Reading a binder interface on an ADF-H domain, one swap at a time

The surface in question is a patch on an ADF-H domain-containing protein from Pichia, a member of a fold family best known for binding actin. The patch joins one face of a helix, rich in methionine and alanine, to a flexible loop near the start of the chain that carries both greasy and polar groups. The binder is a small helical protein of 76 residues, and two of its helices lie against this patch.

Target sequence: MPEVLLTTQARKTKMSQAICSIPAETKQQLRKFRLTPIKQSSRTIKTQIYKINKNEQTLQLEESLELEDLEELVEELPDNTPCFVLMNYGYTKPDGRYVSPLVGVYWRPNTAQGQIKMMYAASVELFKKEVGCNLWLECSDEEDIPDLKREIEK
Starting binder sequence: DDEEEEDEEEEEYRRNLQLFQKLYQRFRKEFLEEIREAQRRGNRKQARKLRKDLKSLQKFYEKYLRKFLKELEQRR

Predicted structure:
Amino acid sequence: MPEVLLTTQARKTKMSQAICSIPAETKQQLRKFRLTPIKQSSRTIKTQIYKINKNEQTLQLEESLELEDLEELVEELPDNTPCFVLMNYGYTKPDGRYVSPLVGVYWRPNTAQGQIKMMYAASVELFKKEVGCNLWLECSDEEDIPDLKREIEK
Amino acid sequence: DDEEEEDEEEEEYRRNLQLFQKLYQRFRKEFLEEIREAQRRGNRKQARKLRKDLKSLQKFYEKYLRKFLKELEQRR
């Protein structure tokens, strides 16, 4: 393996990004989603799915959804490629308070191709830093998605 | 001031590269384990598919490293 150039000779390098970047439009969409007030009167799980555009090497918002439960999320997850799921997960705590933590889920099916898996794995910290979610979860099997309820509502 | 900002950018750059190399080694190890398992079960078709995917990952990794080193050299 080639050695990483971590010497002082590399100190003047212009900022080089991770393998993928987050465009300004996507950053604005993330900020808007994070700050959106949550209404109790309808579906409680406001959801966004973000994907990497392989050719541009950028993270992009693919879809916005309102879900009643995590079972519905399973139907929206790609079978053979990863994605980042972001949720304003509204629920009522046992003490009666309504809360909506910002939950991130890294969906990473084992069947994904190696290059794509690596692009997503290398982008996890970049996405987490930009989002600033209260809880970060990872899942590789659709059967485990409903079980995330237990982790979120603890 | 300017020197501190450049140091922070350089540190982030180095962290991203180290992460990328670590991820590649982890995925490469996982592919090799899956290939050996497929061979043990006699699943030659799966073993060939995994080797092809591993080669594609390796080419992607090598291309990224060349781009990274070239950008580093062009920065003075």

On the target, the helix face runs from Gly114 to Ala122, and the loop from Lys12 to Ile19. In the starting design, binder helix 1 sets Leu19, Phe20, Leu23, Tyr24, Phe27 and Phe31 along the target helix, with Glu9 near Met15. Helix 2 adds Leu57, Phe60 and Tyr64, while Asp53 hydrogen-bonds to the backbone of Gly114.

Every structure and every outcome below comes from computation; nothing was measured at the bench. Each candidate carries one or more swaps and is compared with the reference, the best design so far, which at first is the starting design.

Q: Binder Phe60, on helix 2, packs against target Ile19, Gln115 and Met119. What happens with p.Phe60Ser, alongside p.Gln25Leu and p.Leu72Ala at two positions without steady target contact?

A: This candidate is predicted to bind far worse, and the reference stays. The model no longer places the binder with confidence, so no new contacts can be read. Serine is small and polar, which probably suits this greasy spot poorly, but the three swaps are not separated.

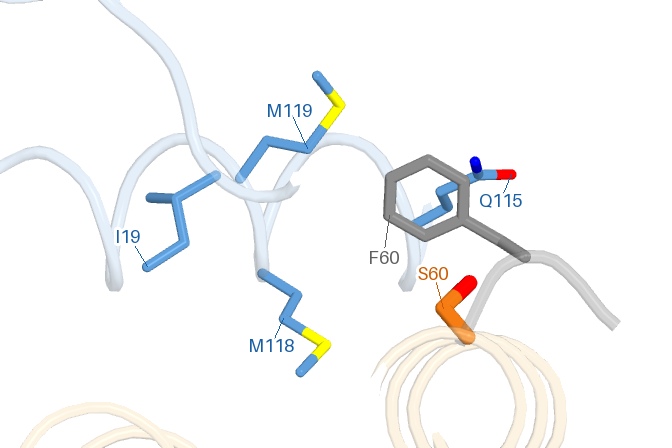
Close-up of p.Phe60Ser with target Ile19, Gln115, Met118 and Met119; old side chain gray, new one orange, target blue. Dashes in these pictures mark polar contacts in a single prediction; the text counts only contacts that most of the models share.

Q: What if the side chains stay greasy but change shape? Here p.Phe60Leu comes with p.Leu23Val, on helix 1, where the leucine packs against target Ala121 and Ala122.

A: The calculation strongly disfavors the pair, and the reference is unchanged. Again the predicted placement is unreliable. Both swaps remove bulk from hydrophobic contacts, a plausible reason for the loss, though neither can be blamed alone.

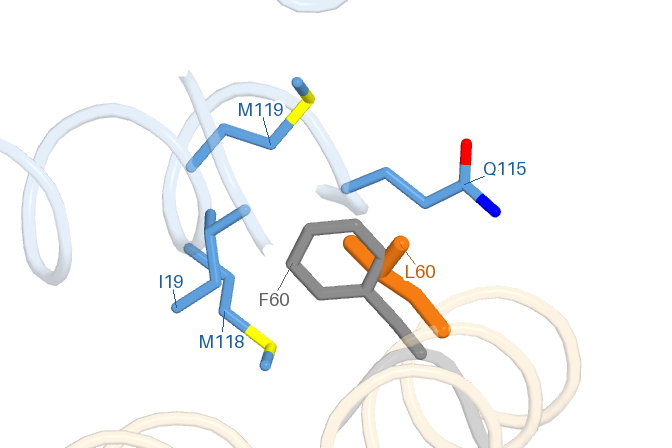
Close-up of p.Phe60Leu beside target Ile19, Gln115, Met118 and Met119.

Q: Can more bulk help at position 23? This candidate has p.Leu23Phe, p.Glu12Val near target Met15, and p.Tyr64Leu, where the tyrosine packs on Ile19.

A: It is predicted to impair binding severely, so the reference holds. Glu12 only grazes Met15 beforehand, while Leu23 and Tyr64 make fuller contacts. The new arrangement is too uncertain to show which change matters, or why.

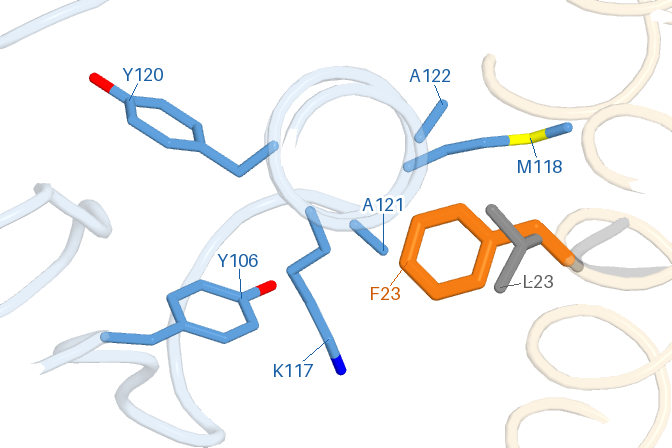
Close-up of p.Leu23Phe, laid onto the earlier design's pose, near target Met118, Ala121 and Ala122.

Q: Binder Phe27 lies across target Lys117, Met118 and Ala121. How does p.Phe27Met fare, together with p.Glu12Gln at the edge of the interface?

A: Binding is predicted to be much worse, and neither swap is kept. Methionine is hydrophobic too, but it lacks the flat aromatic ring, which may matter here. With no dependable pose, that remains a guess.

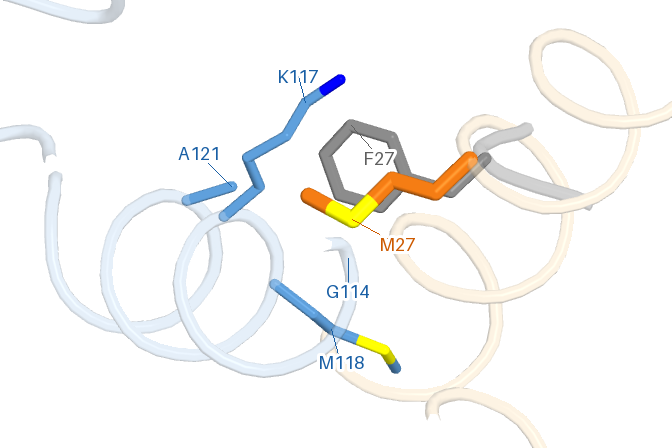
Close-up of p.Phe27Met, laid onto the earlier design's pose, with target Gly114, Lys117, Met118 and Ala121.

Q: Tyrosine keeps the ring of phenylalanine and adds a hydroxyl. Does p.Phe60Tyr work when p.Tyr24Glu also changes the helix 1 residue that packs on target Met118?

A: The candidate is heavily disfavored by the calculation; the reference remains. The model finds no trustworthy placement. Putting a negative charge where a ring met greasy Met118 is a likely liability, so this result says little about tyrosine at 60 by itself.

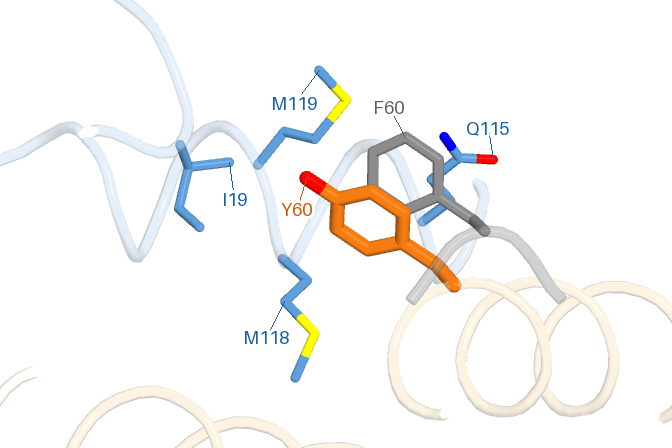
Close-up of p.Phe60Tyr with target Ile19, Gln115, Met118 and Met119.

Q: Next comes the middle of helix 2. Leu57 packs on target Gly114 and Met118, and Tyr61 lightly touches Met118. What do p.Leu57Phe and p.Tyr61Ile do, with p.Glu12Ala added?

A: They are predicted to bind far worse as a set, and the reference is not replaced. Phenylalanine is larger than leucine and may fit poorly beside Gly114, but the pose is too uncertain to confirm it.

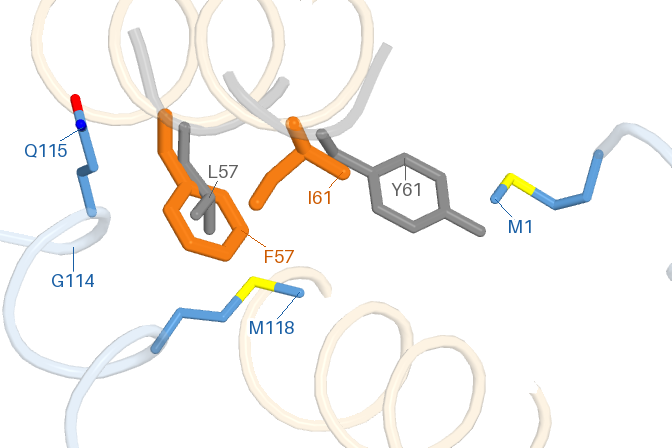
Close-up of p.Leu57Phe and p.Tyr61Ile, laid onto the earlier design's pose, near target Gly114, Gln115 and Met118.

Q: Position 60 can also take a larger aromatic. What does p.Phe60Trp do, paired with p.Phe68Leu, at a helix 2 position with no steady target contact?

A: This candidate is predicted to bind better, and both swaps enter the reference. Trp60 keeps the contacts with Ile19, Gln115 and Met119 and adds Met118. Its larger hydrophobic ring system probably helps, though the whole pose shifts and Leu68 comes along with it.

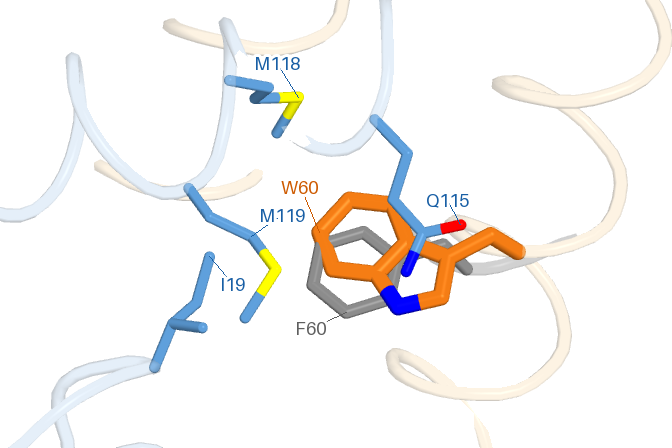
Close-up of p.Phe60Trp with target Ile19, Gln115, Met118 and Met119.

Q: Asp53 packs on target Gln113 and hydrogen-bonds to the backbone of Gly114. What follows from p.Asp53Leu, with p.Leu57Met next to it and p.Glu9Ala near Met15?

A: The calculation disfavors this candidate by a large margin, so none of it is carried forward. Leu53 still packs, now on Thr111 and Gln113, but cannot make the side-chain hydrogen bond. Met57 holds Met118, while Trp60 loses Met119 as the pose moves. The lost hydrogen bond is a reasonable suspect, not a proven one.

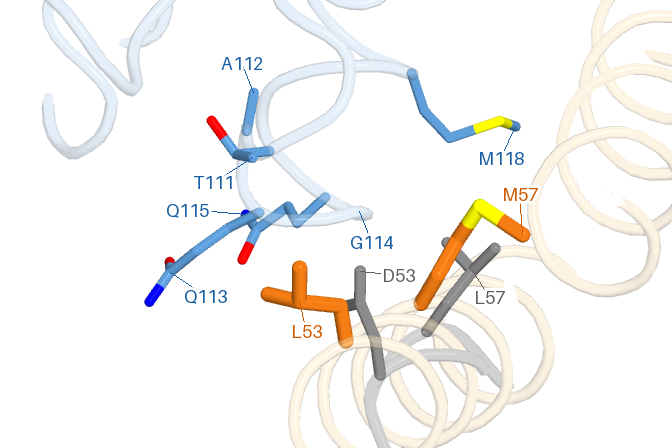
Close-up of p.Asp53Leu and p.Leu57Met beside target Thr111, Gln113, Gly114 and Met118.

Q: Helix 1 also runs past the target loop, where Tyr13 grazes Gln17, and Asn16 grazes Gln17 and Ala18. How do p.Tyr13Gln and p.Asn16Gln do, with p.Glu12Trp beside them?

A: They are predicted to bind worse, and the reference stands. Gln16 packs on Ala18, but Gln13 and Trp12 make only slight contact with the loop. Perhaps the added polar and aromatic groups gain too little there; the contacts don't settle the matter.

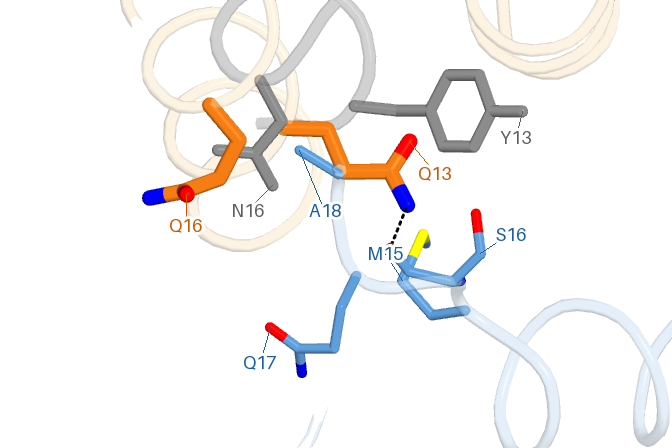
Close-up of p.Asn16Gln and p.Tyr13Gln near target Met15, Ser16, Gln17 and Ala18.

Q: Would the loop prefer grease? This candidate carries p.Glu9Leu and p.Asn16Leu, both on helix 1.

A: Together they are predicted to impair binding, and the reference is kept. Leu16 packs on Met15, but Leu9 now lies against Arg11. The pose shifts, bringing binder Arg75 near Arg11, where two positive charges should repel. Any of these changes might contribute.

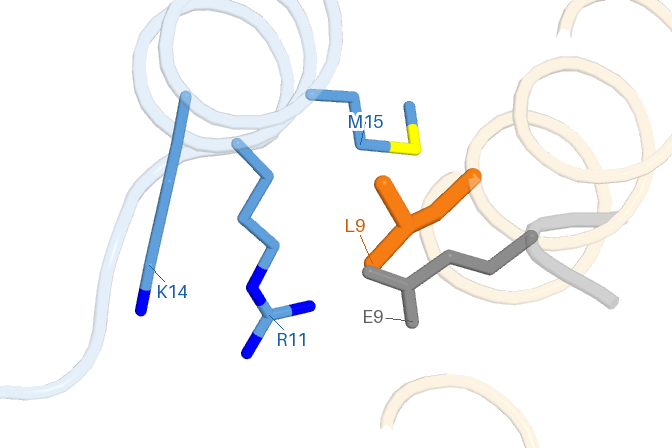
Close-up of p.Glu9Leu with target Arg11, Lys14 and Met15.

Q: Three tyrosines change at once: p.Tyr13His by the loop, p.Tyr61Val beside Met118, and p.Tyr64Met, where the tyrosine packs on Ile19 and hydrogen-bonds to Gln57. What is the result?

A: The trio is favored by the calculation and becomes part of the reference. His13 packs on Met15 and hydrogen-bonds to the backbone of Ser16. Val61 packs firmly on Met118, and Met64 keeps Ile19 but gives up Gln57. Better matched polar and greasy contacts could explain the gain, with the credit shared.

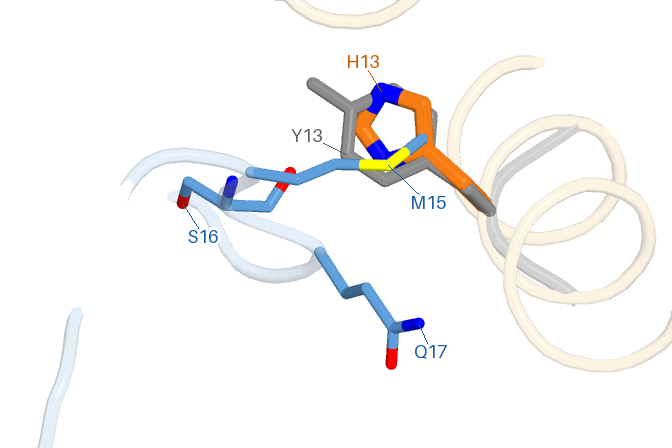
Close-up of p.Tyr13His, the old binder laid onto the new pose, near target Met15, Ser16 and Gln17.

Q: Glu71, far along helix 2, packs on Ser16 and hydrogen-bonds to its backbone. What does p.Glu71Ala cost, if anything, alongside p.Leu50Asp and p.Ser56Asp away from the target?

A: This candidate is predicted to bind worse, leaving the reference as it was. Ala71 only brushes Thr13 and cannot replace the side-chain hydrogen bond. His13 also loses its bond to Ser16 as the pose shifts. Those losses fit the outcome, but the two new aspartates may contribute.

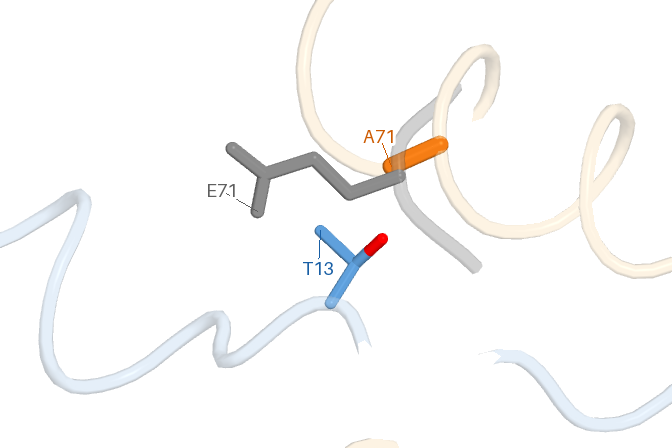
Close-up of p.Glu71Ala, the old binder laid onto the new pose, with target Thr13.

Q: Can leucine stand in for the tryptophan now at position 60? It is tested as p.Trp60Leu with p.Glu71Asn and p.Glu5Trp, the last replacing an acid that forms a salt bridge with target Lys12.

A: Binding is predicted to suffer badly, and all three swaps are dropped. No confident arrangement emerges. The candidate gives up aromatic bulk and two negative charges near the loop, so several causes are plausible.

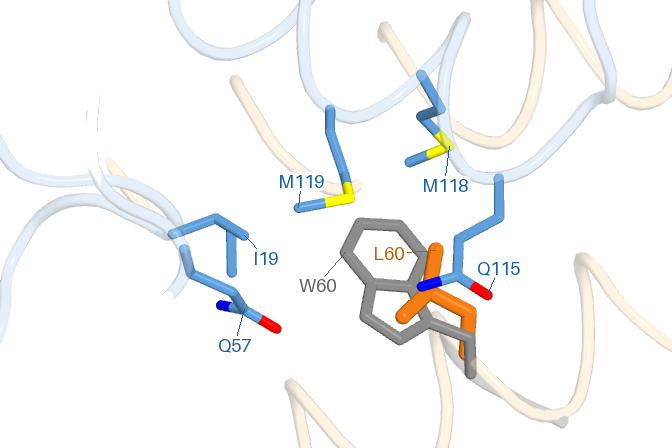
Close-up of p.Trp60Leu, laid onto the earlier design's pose, near target Ile19, Gln57, Gln115, Met118 and Met119.

Q: Does phenylalanine do any better there? Here p.Trp60Phe joins p.Asn16Leu, which replaces a hydrogen bond to the backbone of Gln17, and p.Arg75Ala, which removes the positive charge near Arg11.

A: No: the candidate is predicted to bind far worse, and the reference remains. Phe60 loses Ile19 but keeps Gln115, Met118 and Met119. Leu16 packs only on Met15, and the shifted pose costs Tyr24 its packing on Met118. The smaller ring may be part of the reason.

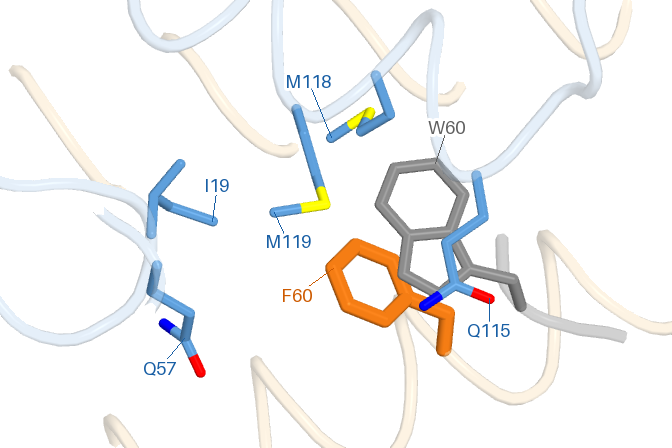
Close-up of p.Trp60Phe with target Ile19, Gln57, Gln115, Met118 and Met119.

Q: Now Trp60 stays. The candidate has p.Asn16Leu and p.Arg75Ala again, this time with p.Tyr24Phe against Met118. Where does it land?

A: It is predicted to improve binding, and all three swaps join the reference. Leu16 now packs on Ser16, Gln17, Ala18 and Ile19, Phe24 keeps Met118, and Ala75 still packs on Met15 without the charge facing Arg11. Glu71 also gains a hydrogen bond to the Ser16 side chain. Added hydrophobic contact and less repulsion are likely reasons, though not separable.

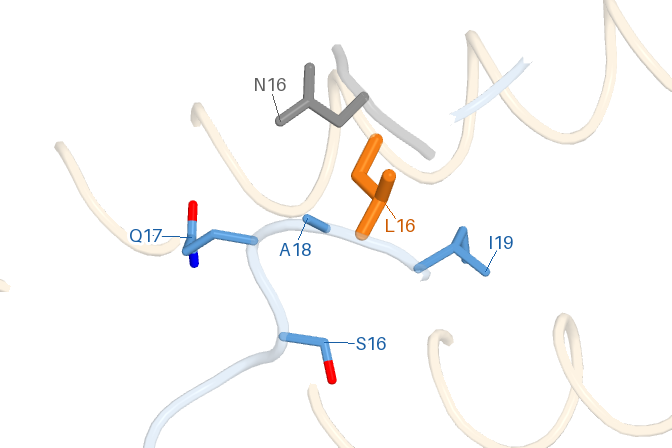
Close-up of p.Asn16Leu beside target Ser16, Gln17, Ala18 and Ile19.

Q: How much do Leu16 and Glu71 matter in this new setting? The candidate pairs p.Leu16Gln with p.Glu71Ala.

A: The pair is disfavored by the calculation, so the reference keeps both residues. Gln16 merely skims Met15 and Ser16, and Ala71 loses both hydrogen bonds to Ser16. His13 and Ala75 also let go of contacts. Losing grease at one position and a charged, hydrogen-bonding group at the other fits the result, without dividing the blame.

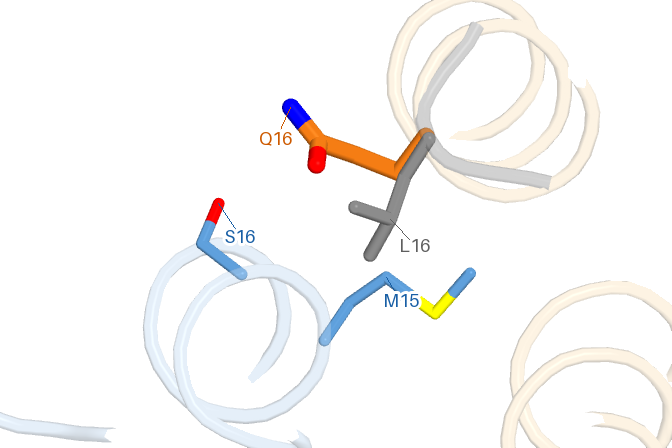
Close-up of p.Leu16Gln, the old binder laid onto the new pose, with target Met15 and Ser16.

The best design overall is therefore the reference set by p.Asn16Leu, p.Tyr24Phe and p.Arg75Ala, on top of the earlier swaps at positions 13, 60, 61, 64 and 68. It is predicted to bind far better than the starting design, with a confidently modelled interface.

Final binder sequence: DDEEEEDEEEEEHRRLLQLFQKLFQRFRKEFLEEIREAQRRGNRKQARKLRKDLKSLQKWVEKMLRKLLKELEQAR

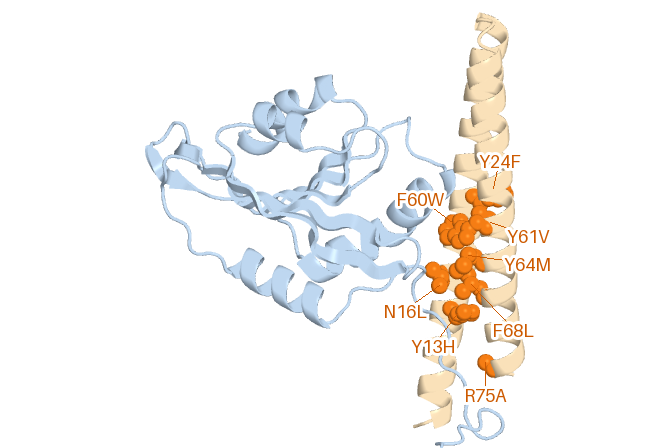
The whole final complex, target pale blue and binder pale orange, with side chains that differ from the start as orange spheres.

What does this target want from a binder? Along its helix, the predictions favor a greasy seam: Phe20, Leu23, Phe24, Phe27 and Phe31 from helix 1, with Leu57, Trp60, Val61 and Met64 from helix 2. Position 60 gives the most repeated hint. Tryptophan appears in the gains, while candidates bringing in serine, leucine, tyrosine or phenylalanine there all fare far worse, though always with other swaps. Candidates that alter Leu23, Phe27 or Leu57 also lose, even when the replacement is hydrophobic, so shape may matter as well as grease. A charge facing Met118 looks risky.

Near the loop, the predictions favor a mix. Asp53, His13, Glu9 and Glu71 offer hydrogen bonds to the target backbone, and an acid such as Glu6 can pair with Lys12. Leu16 adds grease, but it helps only in some company: it also appears in two disfavored candidates. Avoid positive charge near Arg11, and be wary of trading the acids at 9, 53 or 71 for side chains that cannot keep their hydrogen bonds. Since no swap here was tested alone, these are leads to check one at a time, not settled rules.